# Minibinder variants against an actinomycete glutaminase

The target was a glutaminase from Actinomycetes, possibly a single domain of the protein. Its binding site combined an arginine-rich patch, formed by a helix and a strand, with a tryptophan-bearing loop and the C-terminal helix.

Target sequence: MTSAAELIADARGALEGIPKEGLGEERSSRWRGDRIVRVGEAWHVGVLLLTDDRTLVTAEILRAADPGRRGYTAESARERAARRQMALRGGFGEGEVAHIGWTVVDLDAVDAGGSSGPLAMRDGVPMVNWSGSAYRPLEAYLREQLELLRP

Starting design: SKEENKARYQEILDAFKETLKLLEEKLAKTKPGSELGELLKYNIDKVNNLMKKFIKKFEKDGSPEPALLWYDDNEHGILRNFFYAKRTIARQ

The two are predicted to dock like this:
Amino acid sequence: MTSAAELIADARGALEGIPKEGLGEERSSRWRGDRIVRVGEAWHVGVLLLTDDRTLVTAEILRAADPGRRGYTAESARERAARRQMALRGGFGEGEVAHIGWTVVDLDAVDAGGSSGPLAMRDGVPMVNWSGSAYRPLEAYLREQLELLRP
Amino acid sequence: SKEENKARYQEILDAFKETLKLLEEKLAKTKPGSELGELLKYNIDKVNNLMKKFIKKFEKDGSPEPALLWYDDNEHGILRNFFYAKRTIARQ
């Protein structure tokens, strides 16, 4: 039977040459202030982020950017603009997509018949909760997402 | 400007609505229970979920700014979903 780990490994093989997006972690320091520090990169495959050896779950996505002279009037827009600037201070390039708040999927737990994050085993079939309320076979989901990433 | 932001917000919202309209029209002409019908339902759910997130960003502050920033942050993924929807609509 095909495992979640096997399906993910196959997906990594199919992602060669596809651009990765940045991974960030929030850091706080009295000397350097608040930053979103660039700590790695991953392929962004739907609700999943795939590094060379880990499977992560997407969460907040933002572009590193300097707001310049823009005066946002909405508080949540000002908050997001400030976080974009935190990513620049953390080593992301202007316009680079940064993922923060991501979590790690335990593929061994899924392949043992359980669940981790959006992934779960159901009747021997790896499944992904892509929407928060609906499951889809992981193999079909990955195939679809890979088609979206290739020209 | 505020007028430009409102216009851009509406443009993006209209793109979501148009995509959903086309998907639903195709679904209505597709055999119930078929593989294509299930794929269309999946695409409708995906695009609808993205549209709801976009609208929710507007509703939080009553302003297009947070929605436009969110859209910019997620643009590549959103456009890929629009493209995939159009490809699915084109299938027989």

The 92-residue minibinder met this site with its second and third helices. Everything said here about structures and binding was computed rather than measured. Each trial was compared with the working design, the best variant up to that point.

## 1. G77Y

Binder Gly77, in helix 3, had no stable contact with the target. Replacing it with tyrosine gave a large predicted gain and was carried forward. Tyr77 rested against target His44 and Gly46, while binder Arg80 gained a salt bridge to target Glu21 and a hydrogen bond to the His44 backbone. The benefit may have come less from the ring than from removing a flexible glycine from the helix.

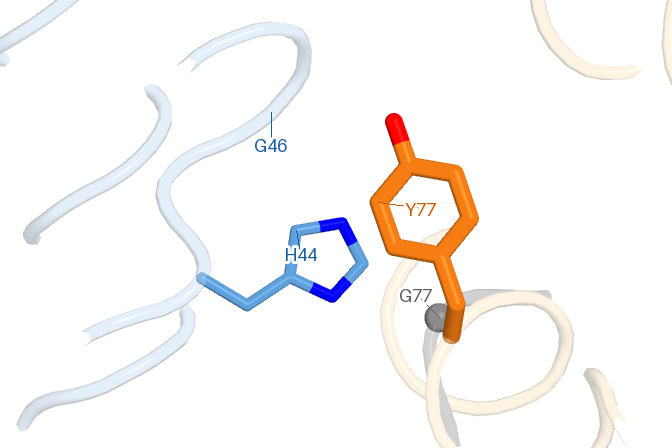
G77Y, with the old residue in gray, the new one in orange, and target His44 and Gly46 in blue. Dashes in these pictures mark polar contacts in a single prediction; some don't hold up in repeat predictions, and the text doesn't count them.

## 2. Y42Q

Binder Tyr42, in helix 2, lay against target Trp130, Arg136, Tyr141 and Glu144 and hydrogen-bonded to Gln145. With glutamine there, the design was predicted to bind far worse and was set aside. Gln42 held no lasting contact, the binder shifted, and its Asp45 left target Trp130. In this setting, the ring probably anchored helix 2.

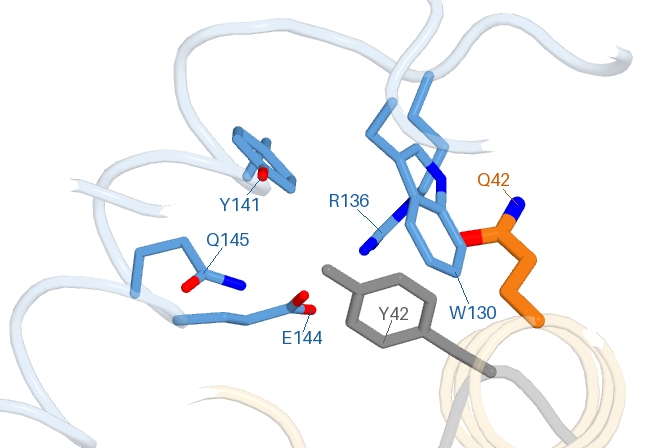
Y42Q beside target Trp130, Arg136, Tyr141, Glu144 and Gln145.

## 3. Y42Q and N49Q

The same replacement of binder Tyr42 was paired with glutamine at Asn49, which only grazed target Trp130 and Ser131. The result was a large predicted loss, and the working design stayed. The binder could not be placed reliably, so contacts offered no explanation, but N49Q evidently did not compensate for the missing ring.

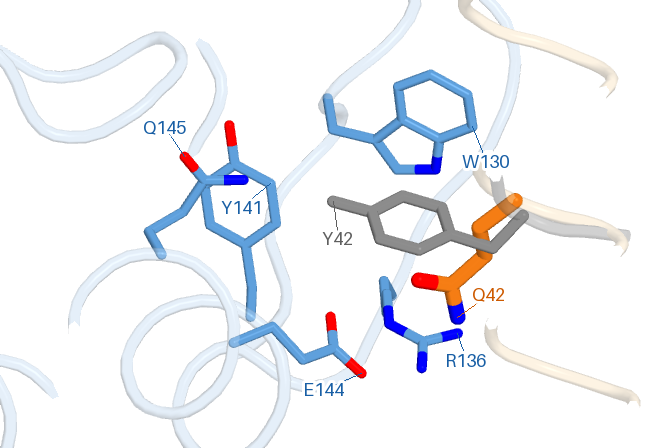
Y42Q laid onto the earlier pose, near target Trp130, Arg136 and Tyr141.

## 4. Y42Q and P66E

Binder Tyr42 again became glutamine, and Pro66, which sat in helix 3 against target Ala74, Ser76 and Ala77, became glutamate. This pair was superior by the score, and both replacements entered the working design.

Glu66 hydrogen-bonded to target Ser76 and formed a salt bridge with target Arg80. Gln42 settled against target Trp130, Ser131 and Ala134, with hydrogen bonds to Trp130 and the Tyr135 backbone. Binder Glu35 and Leu39 reached target Arg136, and binder Asn43 met Trp130. Since Y42Q alone had been a large predicted loss, P66E made the difference, perhaps by permitting a seating of the helices that suited glutamine.

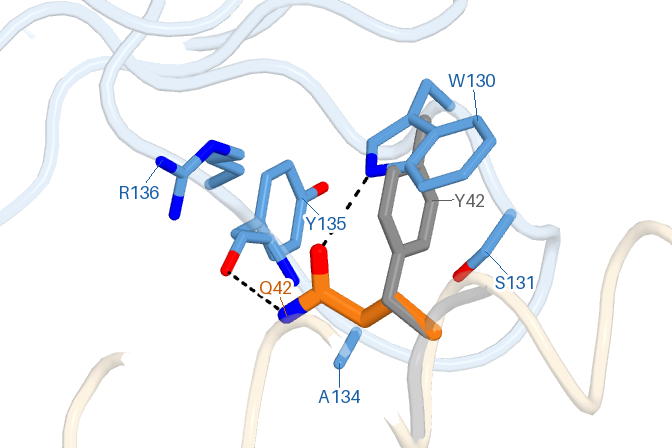
Y42Q with the old binder laid onto the new pose, beside target Trp130, Ser131, Ala134, Tyr135 and Arg136.

## 5. H76R

Binder His76, in helix 3, hydrogen-bonded to target Glu21 and touched Val97. Arginine left predicted binding about the same and was not kept. It formed a salt bridge with Glu21 but also approached target Arg63, so attraction and repulsion may have offset each other.

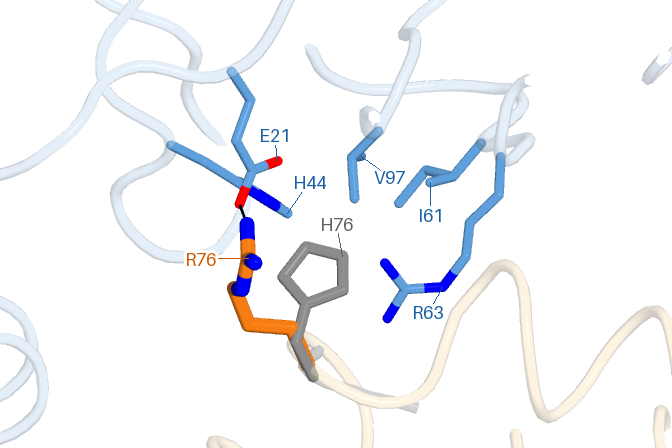
H76R among target Glu21, Arg63 and Val97.

## 6. D73K

Binder Asp73, in helix 3, formed salt bridges with target Arg80 and Arg84, touched Leu62 and hydrogen-bonded to the Arg63 backbone. The lysine variant was far inferior by the score and was dropped. No dependable binding arrangement emerged. A positive side chain was probably a poor match for the arginines that aspartate had paired with.

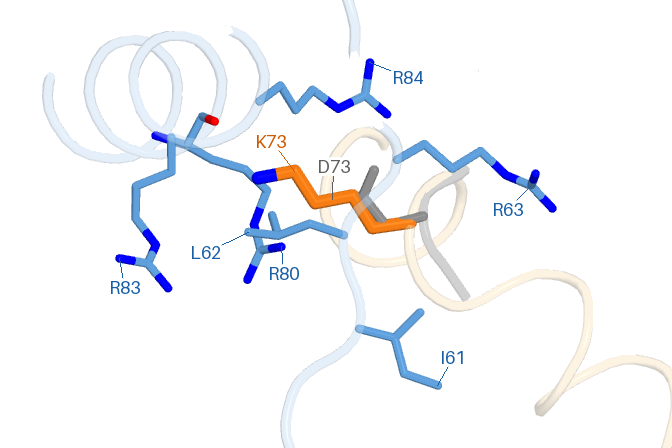
D73K laid onto the earlier pose, near target Leu62, Arg63, Arg80 and Arg84.

## 7. N74V

Binder Asn74, in helix 3, leaned on target Ile61. Valine made no appreciable difference to the prediction, so asparagine stayed. Val74 touched the same isoleucine, suggesting that this contact did not need an amide. Binder Glu66 lost its salt bridge in this model, a hint that the bridge alone did not explain trial 4.

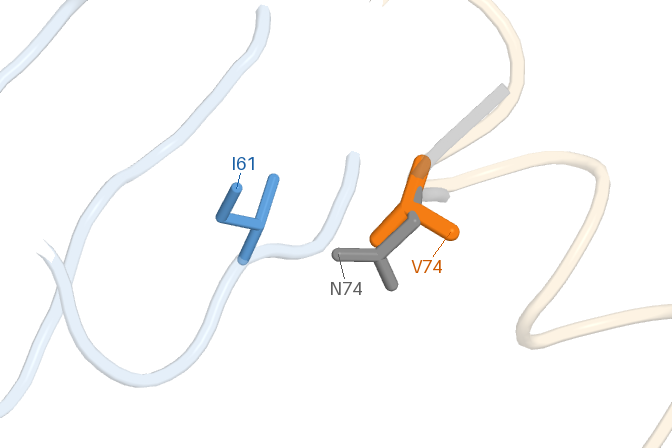
N74V next to target Ile61.

## 8. Q42Y and F83L

Binder Gln42, bonded to the target's Trp130 loop, returned to tyrosine, while Phe83 in helix 3, which just brushed target Leu148, became leucine. The variant was predicted to bind worse and was not adopted. Tyr42 regained its earlier packing, and Leu83 made no consistent contact. Binder Glu35 and Leu39 left target Arg136, and binder Asn43 left Trp130. That rearrangement may have been the cost, although the effects of the two replacements could not be separated.

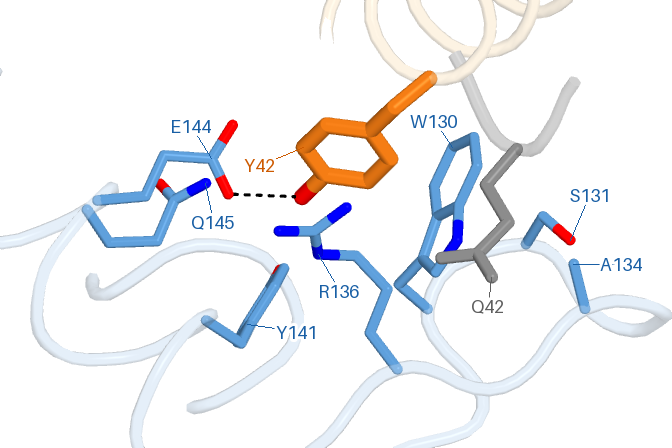
Q42Y among target Trp130, Arg136, Tyr141 and Glu144.

## 9. H76T

Threonine replaced binder His76, the partner of target Glu21 and Val97. The two designs were about level by the score, and histidine remained. Thr76 only skimmed target Glu21 and Arg63. With both a longer and a shorter side chain tolerated, this position probably contributed little.

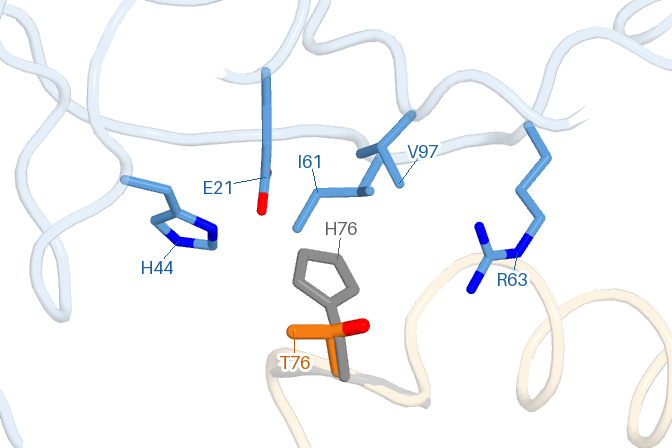
H76T near target Glu21, Arg63 and Val97.

## 10. L39T and Q42Y

Binder Leu39, in helix 2 against target Arg136, became threonine, and Gln42, on the target's Trp130 loop, became tyrosine. A large predicted loss followed, and neither replacement was retained. Thr39 had no persistent contact, and Tyr42 again packed among target Trp130, Arg136, Tyr141 and Glu144. Binder Glu35 lost its salt bridge to Arg136. The steeper drop than in trial 8 suggested a role for leucine, though L39T was not tested alone.

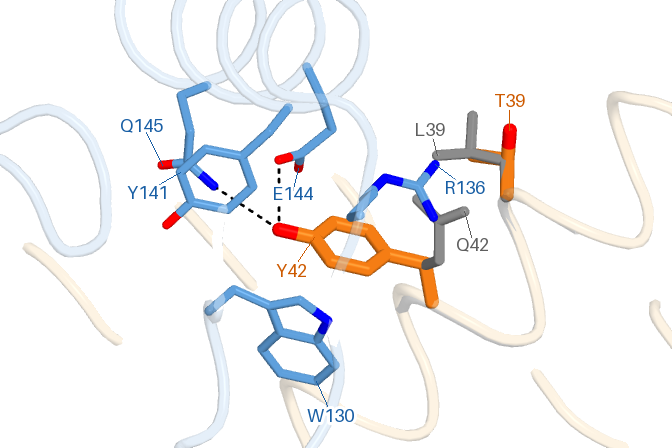
Q42Y and L39T with the old binder laid onto the new pose, near target Trp130, Arg136 and Glu144.

## 11. L39G and K60L

In helix 2, glycine replaced binder Leu39, the neighbor of target Arg136, and leucine replaced Lys60, which scarcely reached target Ser76. Predicted binding was far worse, leaving the working design unchanged. Gly39 made only glancing contact with target Arg136 and Glu144, and Leu60 had no stable partner. Binder Glu35 lost its salt bridge, and Gln42 lost its contacts with target Ala134 and Tyr135. Glycine plausibly removed packing and loosened the helix, but K60L may have contributed.

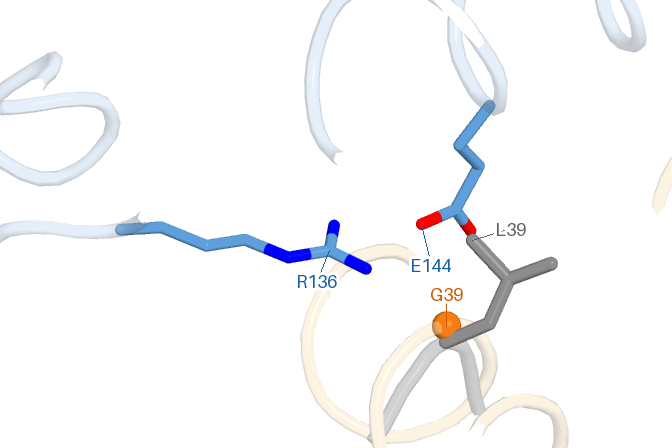
L39G with the old binder laid onto the new pose, beside target Arg136 and Glu144.

## 12. Y77S

Binder Tyr77 covered target His44, Gly46 and Ile61. Serine produced neither a clear predicted gain nor a loss, and tyrosine was retained. Ser77 made only faint contact with His44 and Ile61, so the ring appeared dispensable. This supported the inference that trial 1 owed its predicted gain mainly to the removal of glycine.

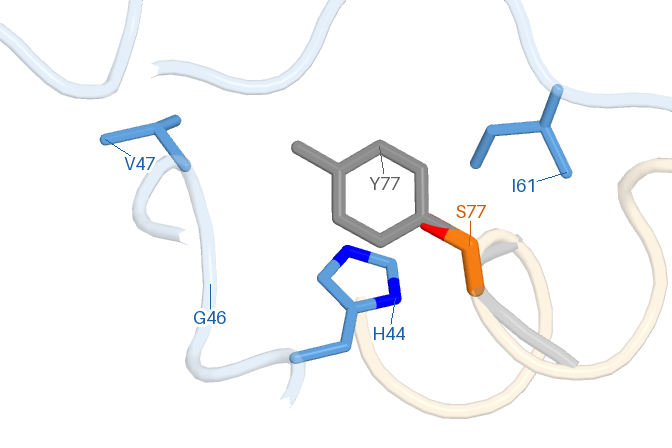
Y77S beside target His44, Gly46, Val47 and Ile61.

## 13. K46T

Binder Lys46, in helix 2, lay along target Trp130 and Ser131. The threonine variant was predicted to bind about equally well and was not carried forward. Thr46 still touched Trp130, which suggested that neither the length nor the charge of lysine was required.

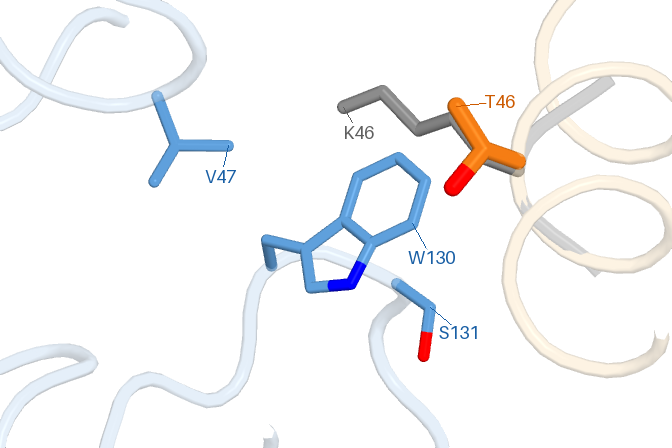
K46T with target Val47, Trp130 and Ser131.

## 14. D45N

Binder Asp45, in helix 2, touched target Ser133 and hydrogen-bonded to it. Asparagine was equivalent by the score, so aspartate stayed. Asn45 remained against Ser133 and hydrogen-bonded to the target's Ser131 backbone instead. A neutral polar group apparently served this loop as well as a charged one.

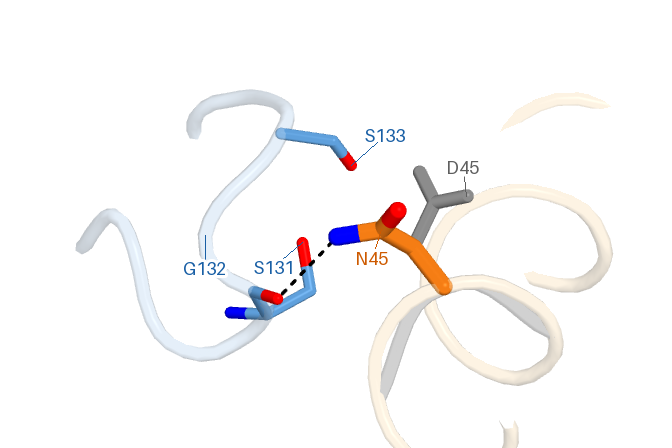
D45N beside target Ser131, Gly132 and Ser133.

## 15. D73L and Y77N

Leucine replaced binder Asp73, the partner of target Arg80 and Arg84, and asparagine replaced binder Tyr77, which rested on target His44, Gly46 and Ile61. The pair brought a large predicted loss and was discarded. The binder's position was too uncertain for contacts to be read. Given trials 6 and 12, removal of the carboxylate was the likelier cause, although Y77N could not be excluded.

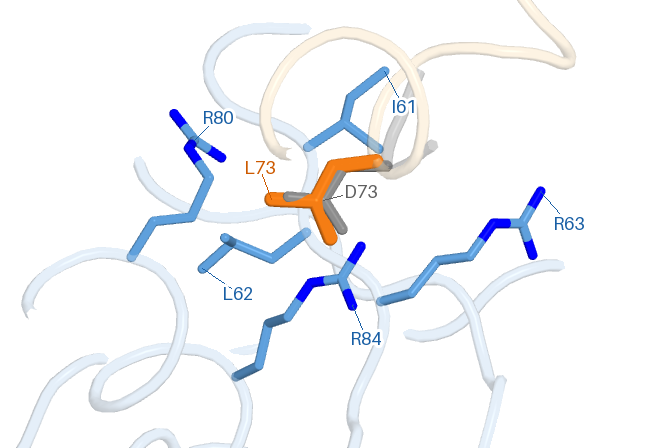
D73L laid onto the earlier pose, near target Leu62, Arg63, Arg80 and Arg84.

## The best design

The variant from trial 4, carrying G77Y, Y42Q and P66E, ranked best and was predicted to bind far better than the start. Its interface was modelled with confidence.

Final sequence: SKEENKARYQEILDAFKETLKLLEEKLAKTKPGSELGELLKQNIDKVNNLMKKFIKKFEKDGSPEEALLWYDDNEHYILRNFFYAKRTIARQ

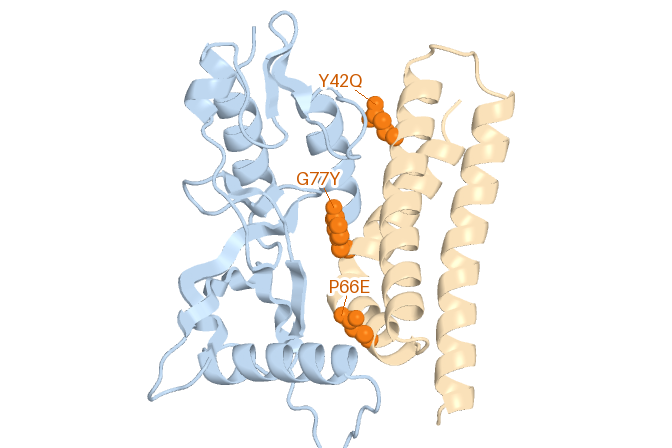
The whole final complex, with the target in pale blue, the binder in pale orange, and side chains that differ from the start as orange spheres.

## What this target wants from a binder

On helix 3, the predictions favored a carboxylate at binder position 73, facing target Arg80, Arg84 and the Arg63 backbone. Position 77 did better with a side chain than with glycine, though serine served about as well as tyrosine.

On helix 2, they favored leucine at binder position 39 against target Arg136, with binder Glu35 supplying a salt bridge. Position 42 depended on position 66: tyrosine was preferred alongside Pro66, but the best combination placed a hydrogen-bonding Gln42 on the target's Trp130 loop and Glu66 near target Ser76 and Arg80.

Binder positions 45, 46, 74 and 76 tolerated the replacements tried. The predictions argued against a positive charge at 73, glycine at 77, and Gln42 with Pro66. Less certainly, because the evidence came from paired replacements, they also disfavored a hydrophobic residue at 73 and a small one at 39.